Substitution notes: a minibinder against a bacterial RES family NAD+ phosphorylase

The only charged residue in this site is an arginine, set among prolines, aromatic rings and small aliphatic side chains. It belongs to the target, a bacterial NAD+ phosphorylase of the RES family, and the binder is an 83-residue helical minibinder. Everything here, structures and binding effects alike, was predicted by computation; nothing was measured.

Target sequence: MRLFRISSLEHLDDLTGLGASYQGGGRWNAPGVPALYFAQAASVAMLEMANYLPSPCLVPRNYRLGVFDVDDDIPIDHWTLHEMPDDWRDFPYPKSTQKRGTDWLIHGQAPLLAVPSTVVPGGLENTVLASPSRLGPETIHLRSAEADIFNPRAFSNTEPQDPA
Starting binder sequence: SKEKLQFLKDMHNGGEIKSYLKKGQFEKVFKLLEKIVEGENAEKYLNILIKEFKTIYDGLQKEILKDLIIDFIDSYIKKMESQ

In silico complex, binder last:
Amino acid sequence: MRLFRISSLEHLDDLTGLGASYQGGGRWNAPGVPALYFAQAASVAMLEMANYLPSPCLVPRNYRLGVFDVDDDIPIDHWTLHEMPDDWRDFPYPKSTQKRGTDWLIHGQAPLLAVPSTVVPGGLENTVLASPSRLGPETIHLRSAEADIFNPRAFSNTEPQDPA
Amino acid sequence: SKEKLQFLKDMHNGGEIKSYLKKGQFEKVFKLLEKIVEGENAEKYLNILIKEFKTIYDGLQKEILKDLIIDFIDSYIKKMESQ
């Protein structure tokens, strides 16, 4: 299968899970818990990244969309939209999702967990959480790193000036 | 001025700016850039970064902001050297 991640090029192949989500937590992990976040589709990764940018036109030049090949037989757990806590879409991240994700990261068996993405309605597309300790380095490979992540035309009609 | 540009280049190439950002000392970097940066477009861009800093919450937002600041400095130096 293919998974997608956006980061600086120098960190793109860093699969230790000791990045920003380790430092401050993410939606599905408490601070100090190693975690890797992927998207099920390139478009999902792009939409999720847009939440962290001042504007979609302002992406650091060293940032890339990473395409990862993952072994087809790798176990993947699935949590459905109906299993989500009521506050699961909240920002700042709710303790409910951080606790559930942390429990899975520490005590789970599968290397991967598919959860609904907050940027796609109806649970139609997933974020894929990975346990760095259970995700074997031979099971996942960076295939490519794509530059120019956002098409500038996609946002030119809604932002008449740059910081808008 | 050429003197301000050279000071910025020295602080950037010497690693002082990156060290301030690594320590979370964003306001120190912004104060330095506000004194040095000249030009309407560059000043507008700098104000976007300052505004983002005031509203960020998440660690990934902070890491992106650090990288945007470095990009801005690199672009500014390159542009000023070409004039």

The arginine is Arg61 of the target. In the starting model, Asp71 on the binder's helix 5 formed a salt bridge with it, and Ser75 hydrogen-bonded to it. Further along helix 5, Leu60, Gln61, Ile64, Asp67 and Leu68 lay against the target's Tyr52, Tyr63 and the loop from Leu53 to Pro60. Helix 4 supplied Tyr45 and Glu52, and the loop between these helices supplied Tyr57 and Asp58, close to the target's Phe91, Pro92 and Tyr93.

Trial 1 took tyrosine 57 to lysine, in the loop, and glycine 59 to serine, at the start of helix 5. With both introduced into the binder, binding to the target was predicted to improve. Lys57 kept the contact with the target's Phe91 and Pro92 that Tyr57 had made. Gly59 had hardly met the target's Ala20, whereas the Ser59 side chain hydrogen-bonded to that residue's backbone, probably because serine offers a polar group that glycine lacks. The two changes were not separated, and both entered the parent sequence.

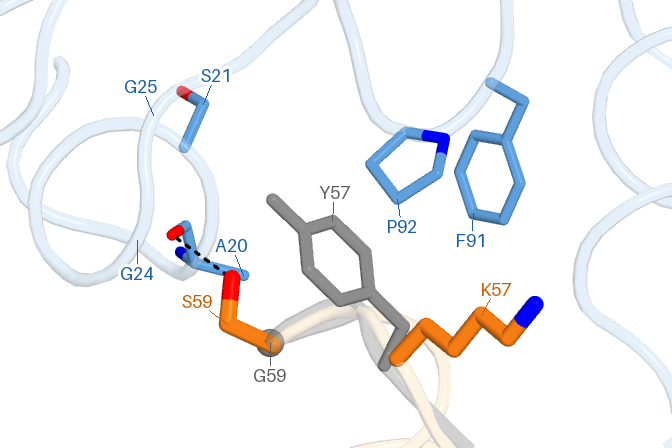
Tyrosine 57 to lysine and glycine 59 to serine, with the old side chains in gray, the new ones in orange and the target's Ala20, Ser21, Gly24, Gly25, Phe91 and Pro92 in blue. Dashes in these pictures mark polar contacts in a single prediction; a bond that most other predictions lack is treated as absent in the text.

Trial 2 combined lysine 18 to glutamate, on helix 2, with glutamate 52 to phenylalanine, on helix 4. The pair yielded a binder predicted to grip the target more firmly than the parent sequence. Residue 18 touched nothing on the target before or after. Glu52 had rested on the target's Pro54; Phe52 covered Leu53 as well, and a large nonpolar side chain plausibly suits those two neighbors better than a charged one. Both substitutions were carried forward.

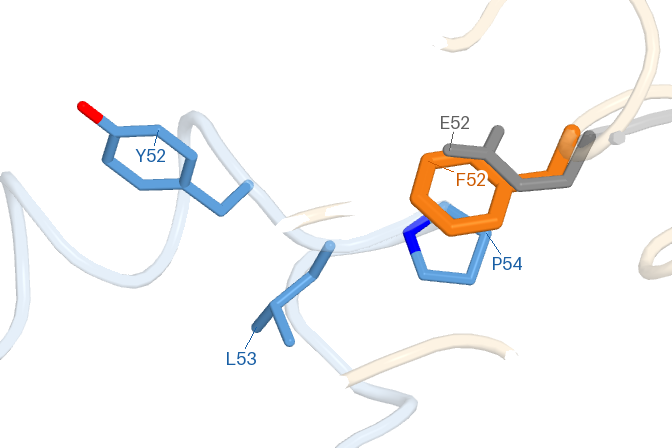
Glutamate 52 to phenylalanine, shown with the target's Tyr52, Leu53 and Pro54.

Trial 3 took tyrosine 45 to alanine on helix 4, aspartate 58 to glycine in the loop and leucine 68 to alanine on helix 5. Compared with the parent sequence, the triple variant was predicted to have reduced affinity for the target. Tyr45 had met the target's Leu58 and Pro163, and Asp58 had met Tyr52 and Phe91 while hydrogen-bonding to Tyr93; their replacements made no steady contact. Ala68 kept only a trace of Leu68's packing against Pro54 and Pro60. The likely cause is lost side-chain bulk, though the shares of the three cannot be told apart. The parent sequence stayed as it was.

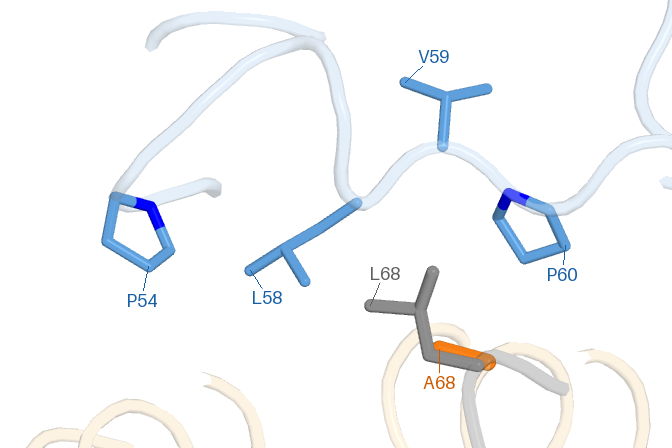
Leucine 68 to alanine, shown with the target's Pro54, Leu58, Val59 and Pro60.

Trial 4 brought together alanine 42 to phenylalanine on helix 4, aspartate 58 to serine in the loop and leucine 60 to glutamate on helix 5. The predicted binding verdict: much worsened. In the parent sequence Ala42 was at most grazing the target, while Leu60 sat against Ala20 and Tyr52. The model gave the variant no trustworthy placement, so its new contacts are unknown. A charge in place of Leu60, next to the target's nonpolar Ala20, may have contributed. None of the three was kept.

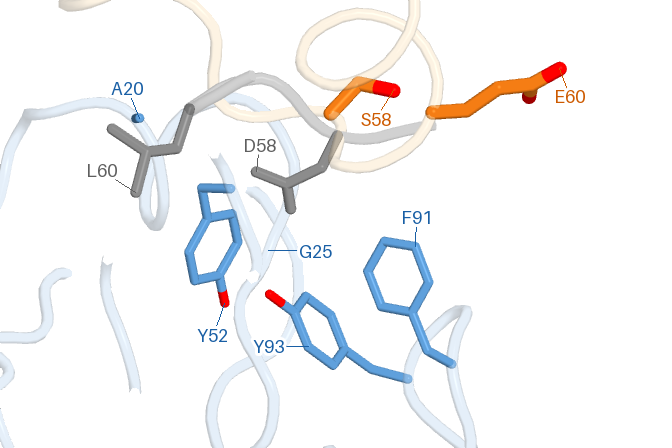
Aspartate 58 to serine and leucine 60 to glutamate, laid onto the earlier design's pose, with the target's Ala20, Gly25, Tyr52, Phe91 and Tyr93.

Trial 5 took phenylalanine 52 back to glutamate and changed two helix 5 residues, aspartate 67 to asparagine and aspartate 71 to asparagine. Predicted binding went down. Glu52 kept Pro54 but lost Leu53. Asn67 still lay against the target's Pro60 and Tyr63, but its hydrogen bond moved from Tyr63 to Asn62. Asn71 stayed hydrogen-bonded to the backbone of Arg61 yet lost the salt bridge, as expected of an uncharged side chain. The parent sequence was retained, and the loss belongs to the trio as a whole.

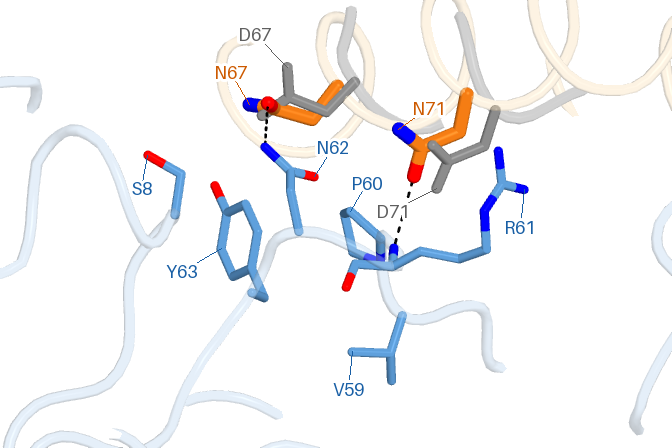
Aspartate 71 to asparagine and aspartate 67 to asparagine, shown with the target's Ser8, Val59, Pro60, Arg61, Asn62 and Tyr63.

Trial 6 changed two neighbors on helix 5, leucine 60 to glutamate and glutamine 61 to glutamate. Seemingly, the variant's predicted affinity was far lower than that of the parent sequence. Leu60 had covered the target's Ala20 and Tyr52, and Gln61 had also lain on Tyr52. No reliable pose emerged for the variant. Two added negative charges probably fit poorly against this largely nonpolar patch, but the model does not show what replaced the old contacts. Neither was carried forward.

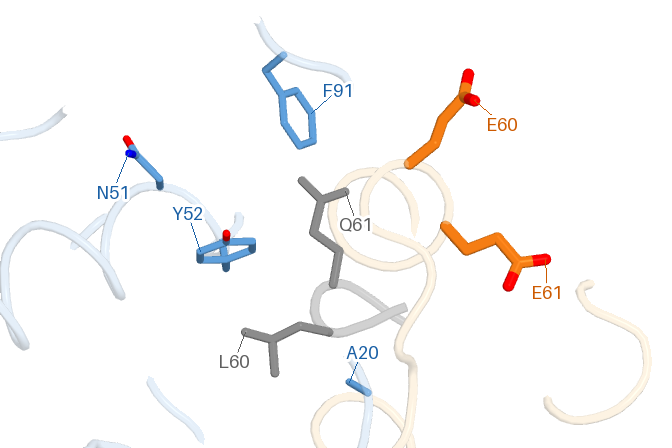
Leucine 60 to glutamate and glutamine 61 to glutamate, laid onto the earlier design's pose, with the target's Ala20, Asn51, Tyr52 and Phe91.

Trial 7 joined isoleucine 48 to glutamate on helix 4 with leucine 60 to alanine and lysine 79 to tyrosine on helix 5. With all three introduced, binding to the target was predicted to weaken greatly. Ala60 still reached Tyr52 but no longer Ala20, in keeping with its smaller size. Ile48 had made only faint contacts, and Glu48 made no steady one. Tyr79 stayed against the target's Ala164 but lost the lysine's hydrogen bond to its backbone. These modest changes do not fully explain so large a drop. The parent sequence was unchanged.

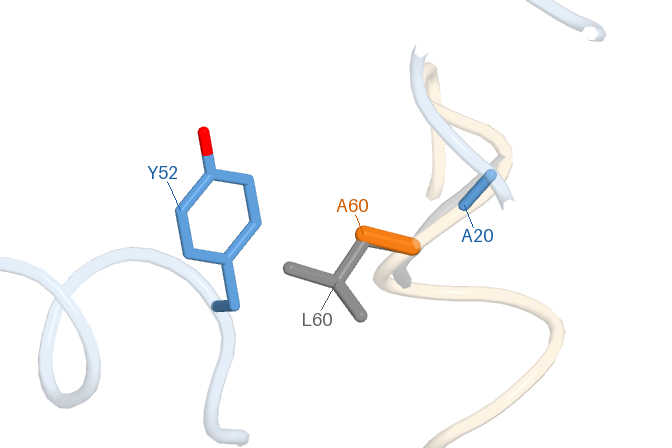
Leucine 60 to alanine, shown with the target's Ala20 and Tyr52.

Trial 8 made three helix 5 substitutions: serine 59 to isoleucine, leucine 60 to glutamate and leucine 68 to lysine. They yielded a binder predicted to grip the target far less firmly than the parent sequence. Ser59 and Leu60 had both met the target's Ala20, and Leu68 had packed against Pro54 and Pro60. The variant's own contacts could not be modelled with confidence. Charged side chains replacing two leucines on nonpolar ground are a reasonable suspect. All three were dropped.

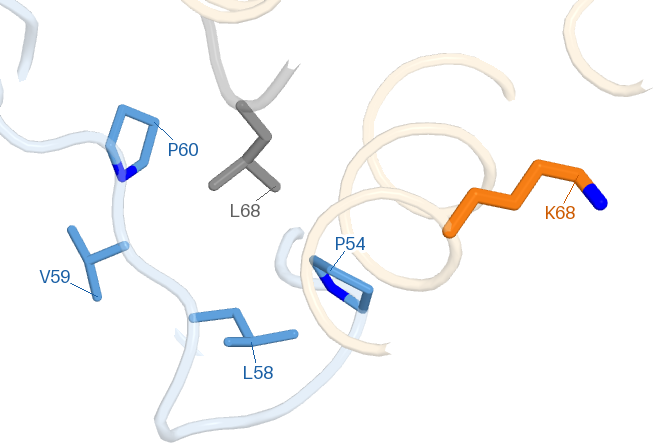
Leucine 68 to lysine, laid onto the earlier design's pose, with the target's Pro54, Leu58, Val59 and Pro60.

Trial 9 combined isoleucine 48 to leucine on helix 4, aspartate 58 to arginine in the loop and aspartate 71 to glycine on helix 5. Compared with the parent sequence, the variant was predicted to have much reduced affinity. Arg58 found new partners, hydrogen-bonding to the backbone of the target's Gly25 and lying against Phe91 and Tyr93, but it gave up Tyr52. Leu48 settled on Glu159. Gly71, without a side chain, lost the salt bridge and nearly all touch with Arg61, which may have outweighed those gains. The parent sequence stood.

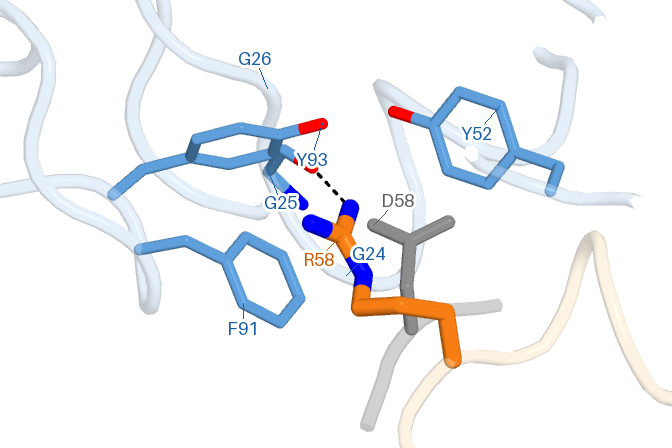
Aspartate 58 to arginine, shown with the target's Gly24, Gly25, Gly26, Tyr52, Phe91 and Tyr93.

Trial 10 took aspartate 58 to phenylalanine, glutamine 61 to phenylalanine and aspartate 67 to arginine. The predicted binding verdict: much worsened. Asp58 and Gln61 had both met the target's Tyr52, and Asp67 had hydrogen-bonded to Tyr63. No dependable pose was obtained, so the new contacts cannot be read. Three much larger side chains may simply have been too much to fit. None was carried forward.

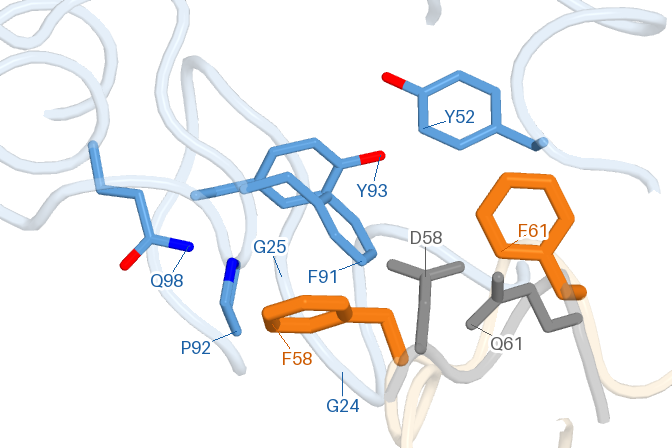
Aspartate 58 to phenylalanine and glutamine 61 to phenylalanine, shown with the target's Gly24, Gly25, Tyr52, Phe91, Pro92, Tyr93 and Gln98.

Trial 11 placed three substitutions along helix 5: glutamine 61 to tyrosine, leucine 68 to phenylalanine and aspartate 71 to threonine. Predicted binding went down sharply. The parent's Gln61 had lain on Tyr52, Leu68 on Pro54 and Pro60, and Asp71 had held Arg61 by charge. Threonine carries no charge and could not have kept that salt bridge; the rest is unclear, since the variant had no reliable pose. The parent sequence remained.

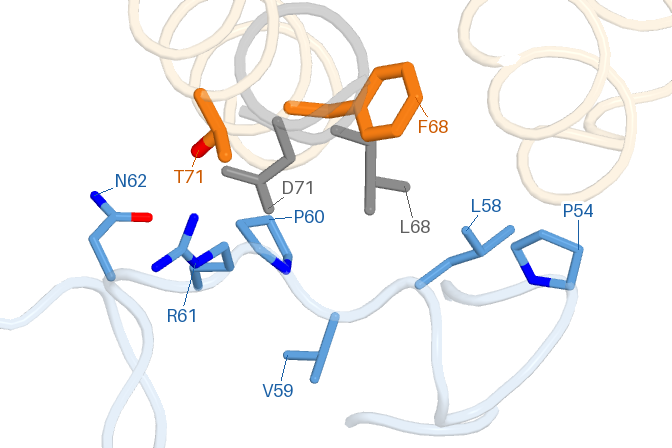
Leucine 68 to phenylalanine and aspartate 71 to threonine, shown with the target's Pro54, Leu58, Val59, Pro60, Arg61 and Asn62.

Trial 12 took aspartate 58 to asparagine, glutamine 61 to asparagine and aspartate 71 to alanine. Seemingly, the variant's predicted affinity was far lower than the parent sequence's. Alanine at 71 could not replace the charged contact with the target's Arg61, a likely part of the loss. Asparagine at 58 and 61 was a milder change, but again the pose was too uncertain to show what either did. Nothing was kept.

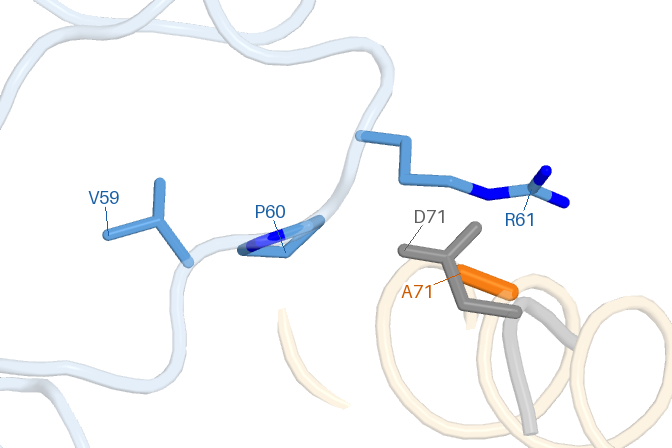
Aspartate 71 to alanine, laid onto the earlier design's pose, with the target's Val59, Pro60 and Arg61.

Trial 13 combined glutamine 25 to glutamate, in a loop, glutamate 43 to lysine, on helix 4, and aspartate 58 to valine, in the loop before helix 5. With all three introduced, binding to the target was predicted to improve. Residues 25 and 43 had no steady contact before or after. Val58 lost Asp58's hydrogen bond to Tyr93 but packed against Tyr52, Phe91 and Tyr93, and a nonpolar side chain plausibly suits those three rings. All three substitutions joined the parent sequence.

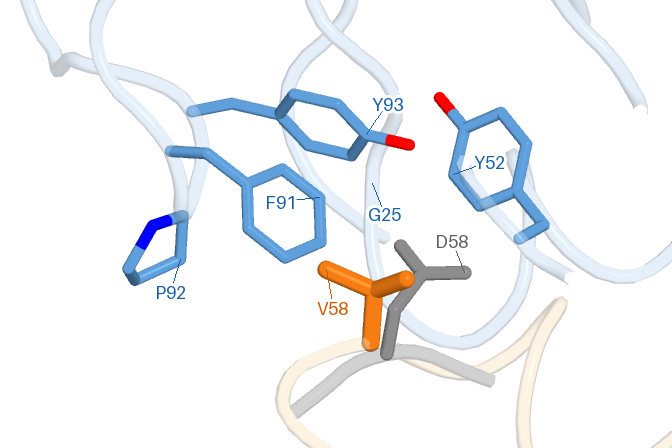
Aspartate 58 to valine, shown with the target's Gly25, Tyr52, Phe91, Pro92 and Tyr93.

Trial 14 took tyrosine 45 to leucine on helix 4, and glutamate 63 to isoleucine and serine 75 to aspartate on helix 5. They yielded a binder predicted to grip the target more firmly than the parent sequence. Leu45 kept the contact with the target's Leu58. Ile63 packed against Ala20, which Glu63 had scarcely met. Asp75 exchanged serine's hydrogen bond to Arg61 for a salt bridge, as its negative charge allows. The gain belongs to the three together, and all were carried forward.

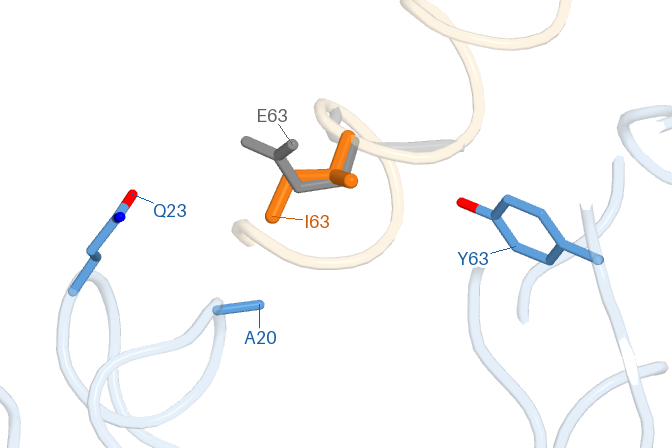
Glutamate 63 to isoleucine, shown with the target's Ala20, Gln23 and Tyr63.

Trial 15 paired lysine 57 to glycine, in the loop, with glutamine 61 to leucine, on helix 5. Compared with the parent sequence, the variant was predicted to have much reduced affinity. Gly57, having no side chain, lost the target's Phe91. Leu61 still lay on Tyr52, yet nearby Val58 lost Tyr52 and Ser59 lost Ala20. The missing lysine side chain may have mattered, but the pair was not separated. Neither substitution was kept.

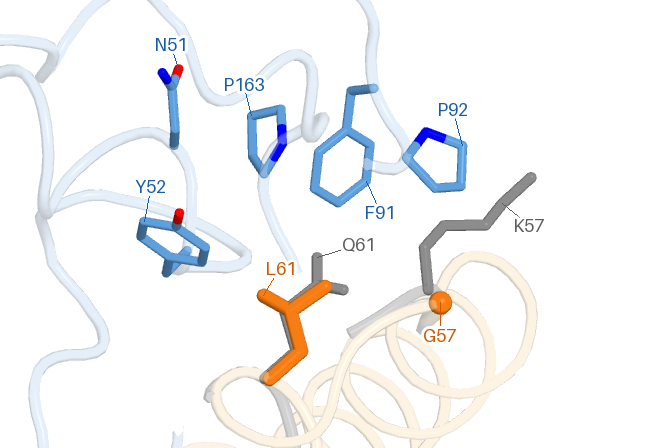
Glutamine 61 to leucine and lysine 57 to glycine, shown with the target's Asn51, Tyr52, Phe91, Pro92 and Pro163.

The parent sequence from trial 14 was therefore the overall best, predicted to bind far better than the starting design.

Final binder sequence: SKEKLQFLKDMHNGGEIESYLKKGEFEKVFKLLEKIVEGENAKKLLNILIKFFKTIKVSLQKIILKDLIIDFIDDYIKKMESQ

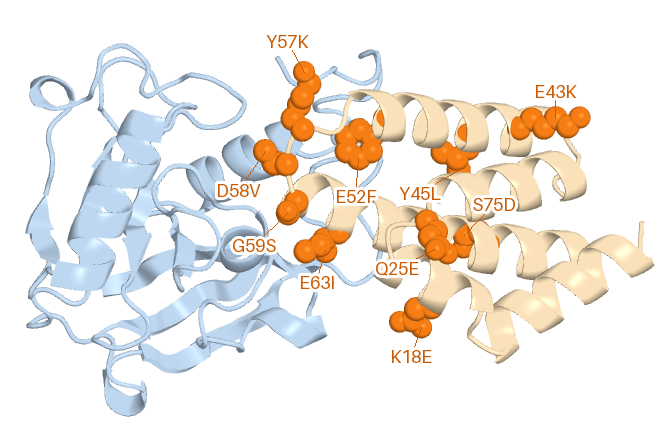
The whole final complex, with the target in pale blue, the binder in pale orange and the side chains that differ from the start as orange spheres.

What the predictions favored was a mostly nonpolar binder face with acidic side chains kept for Arg61. On helix 4, phenylalanine at 52 suited the target's Leu53 and Pro54, and leucine at 45 served for Leu58. In the loop, lysine at 57 covered Phe91, and valine at 58 fitted among Tyr52, Phe91 and Tyr93. On helix 5, serine at 59 and isoleucine at 63 met Ala20, while leucines at 60 and 68 and the never-altered Ile64 covered the nonpolar ground. Aspartates at 71 and 75 paired with Arg61, and aspartate at 67 bonded to Tyr63.

The predictions advise against glutamate or alanine at 60, against alanine, lysine or phenylalanine at 68, and against removing the charge at 71. Gln61 is best left alone, since every replacement tried there accompanied a large predicted loss. These cautions stay provisional, because each of those substitutions was tried only in company with others.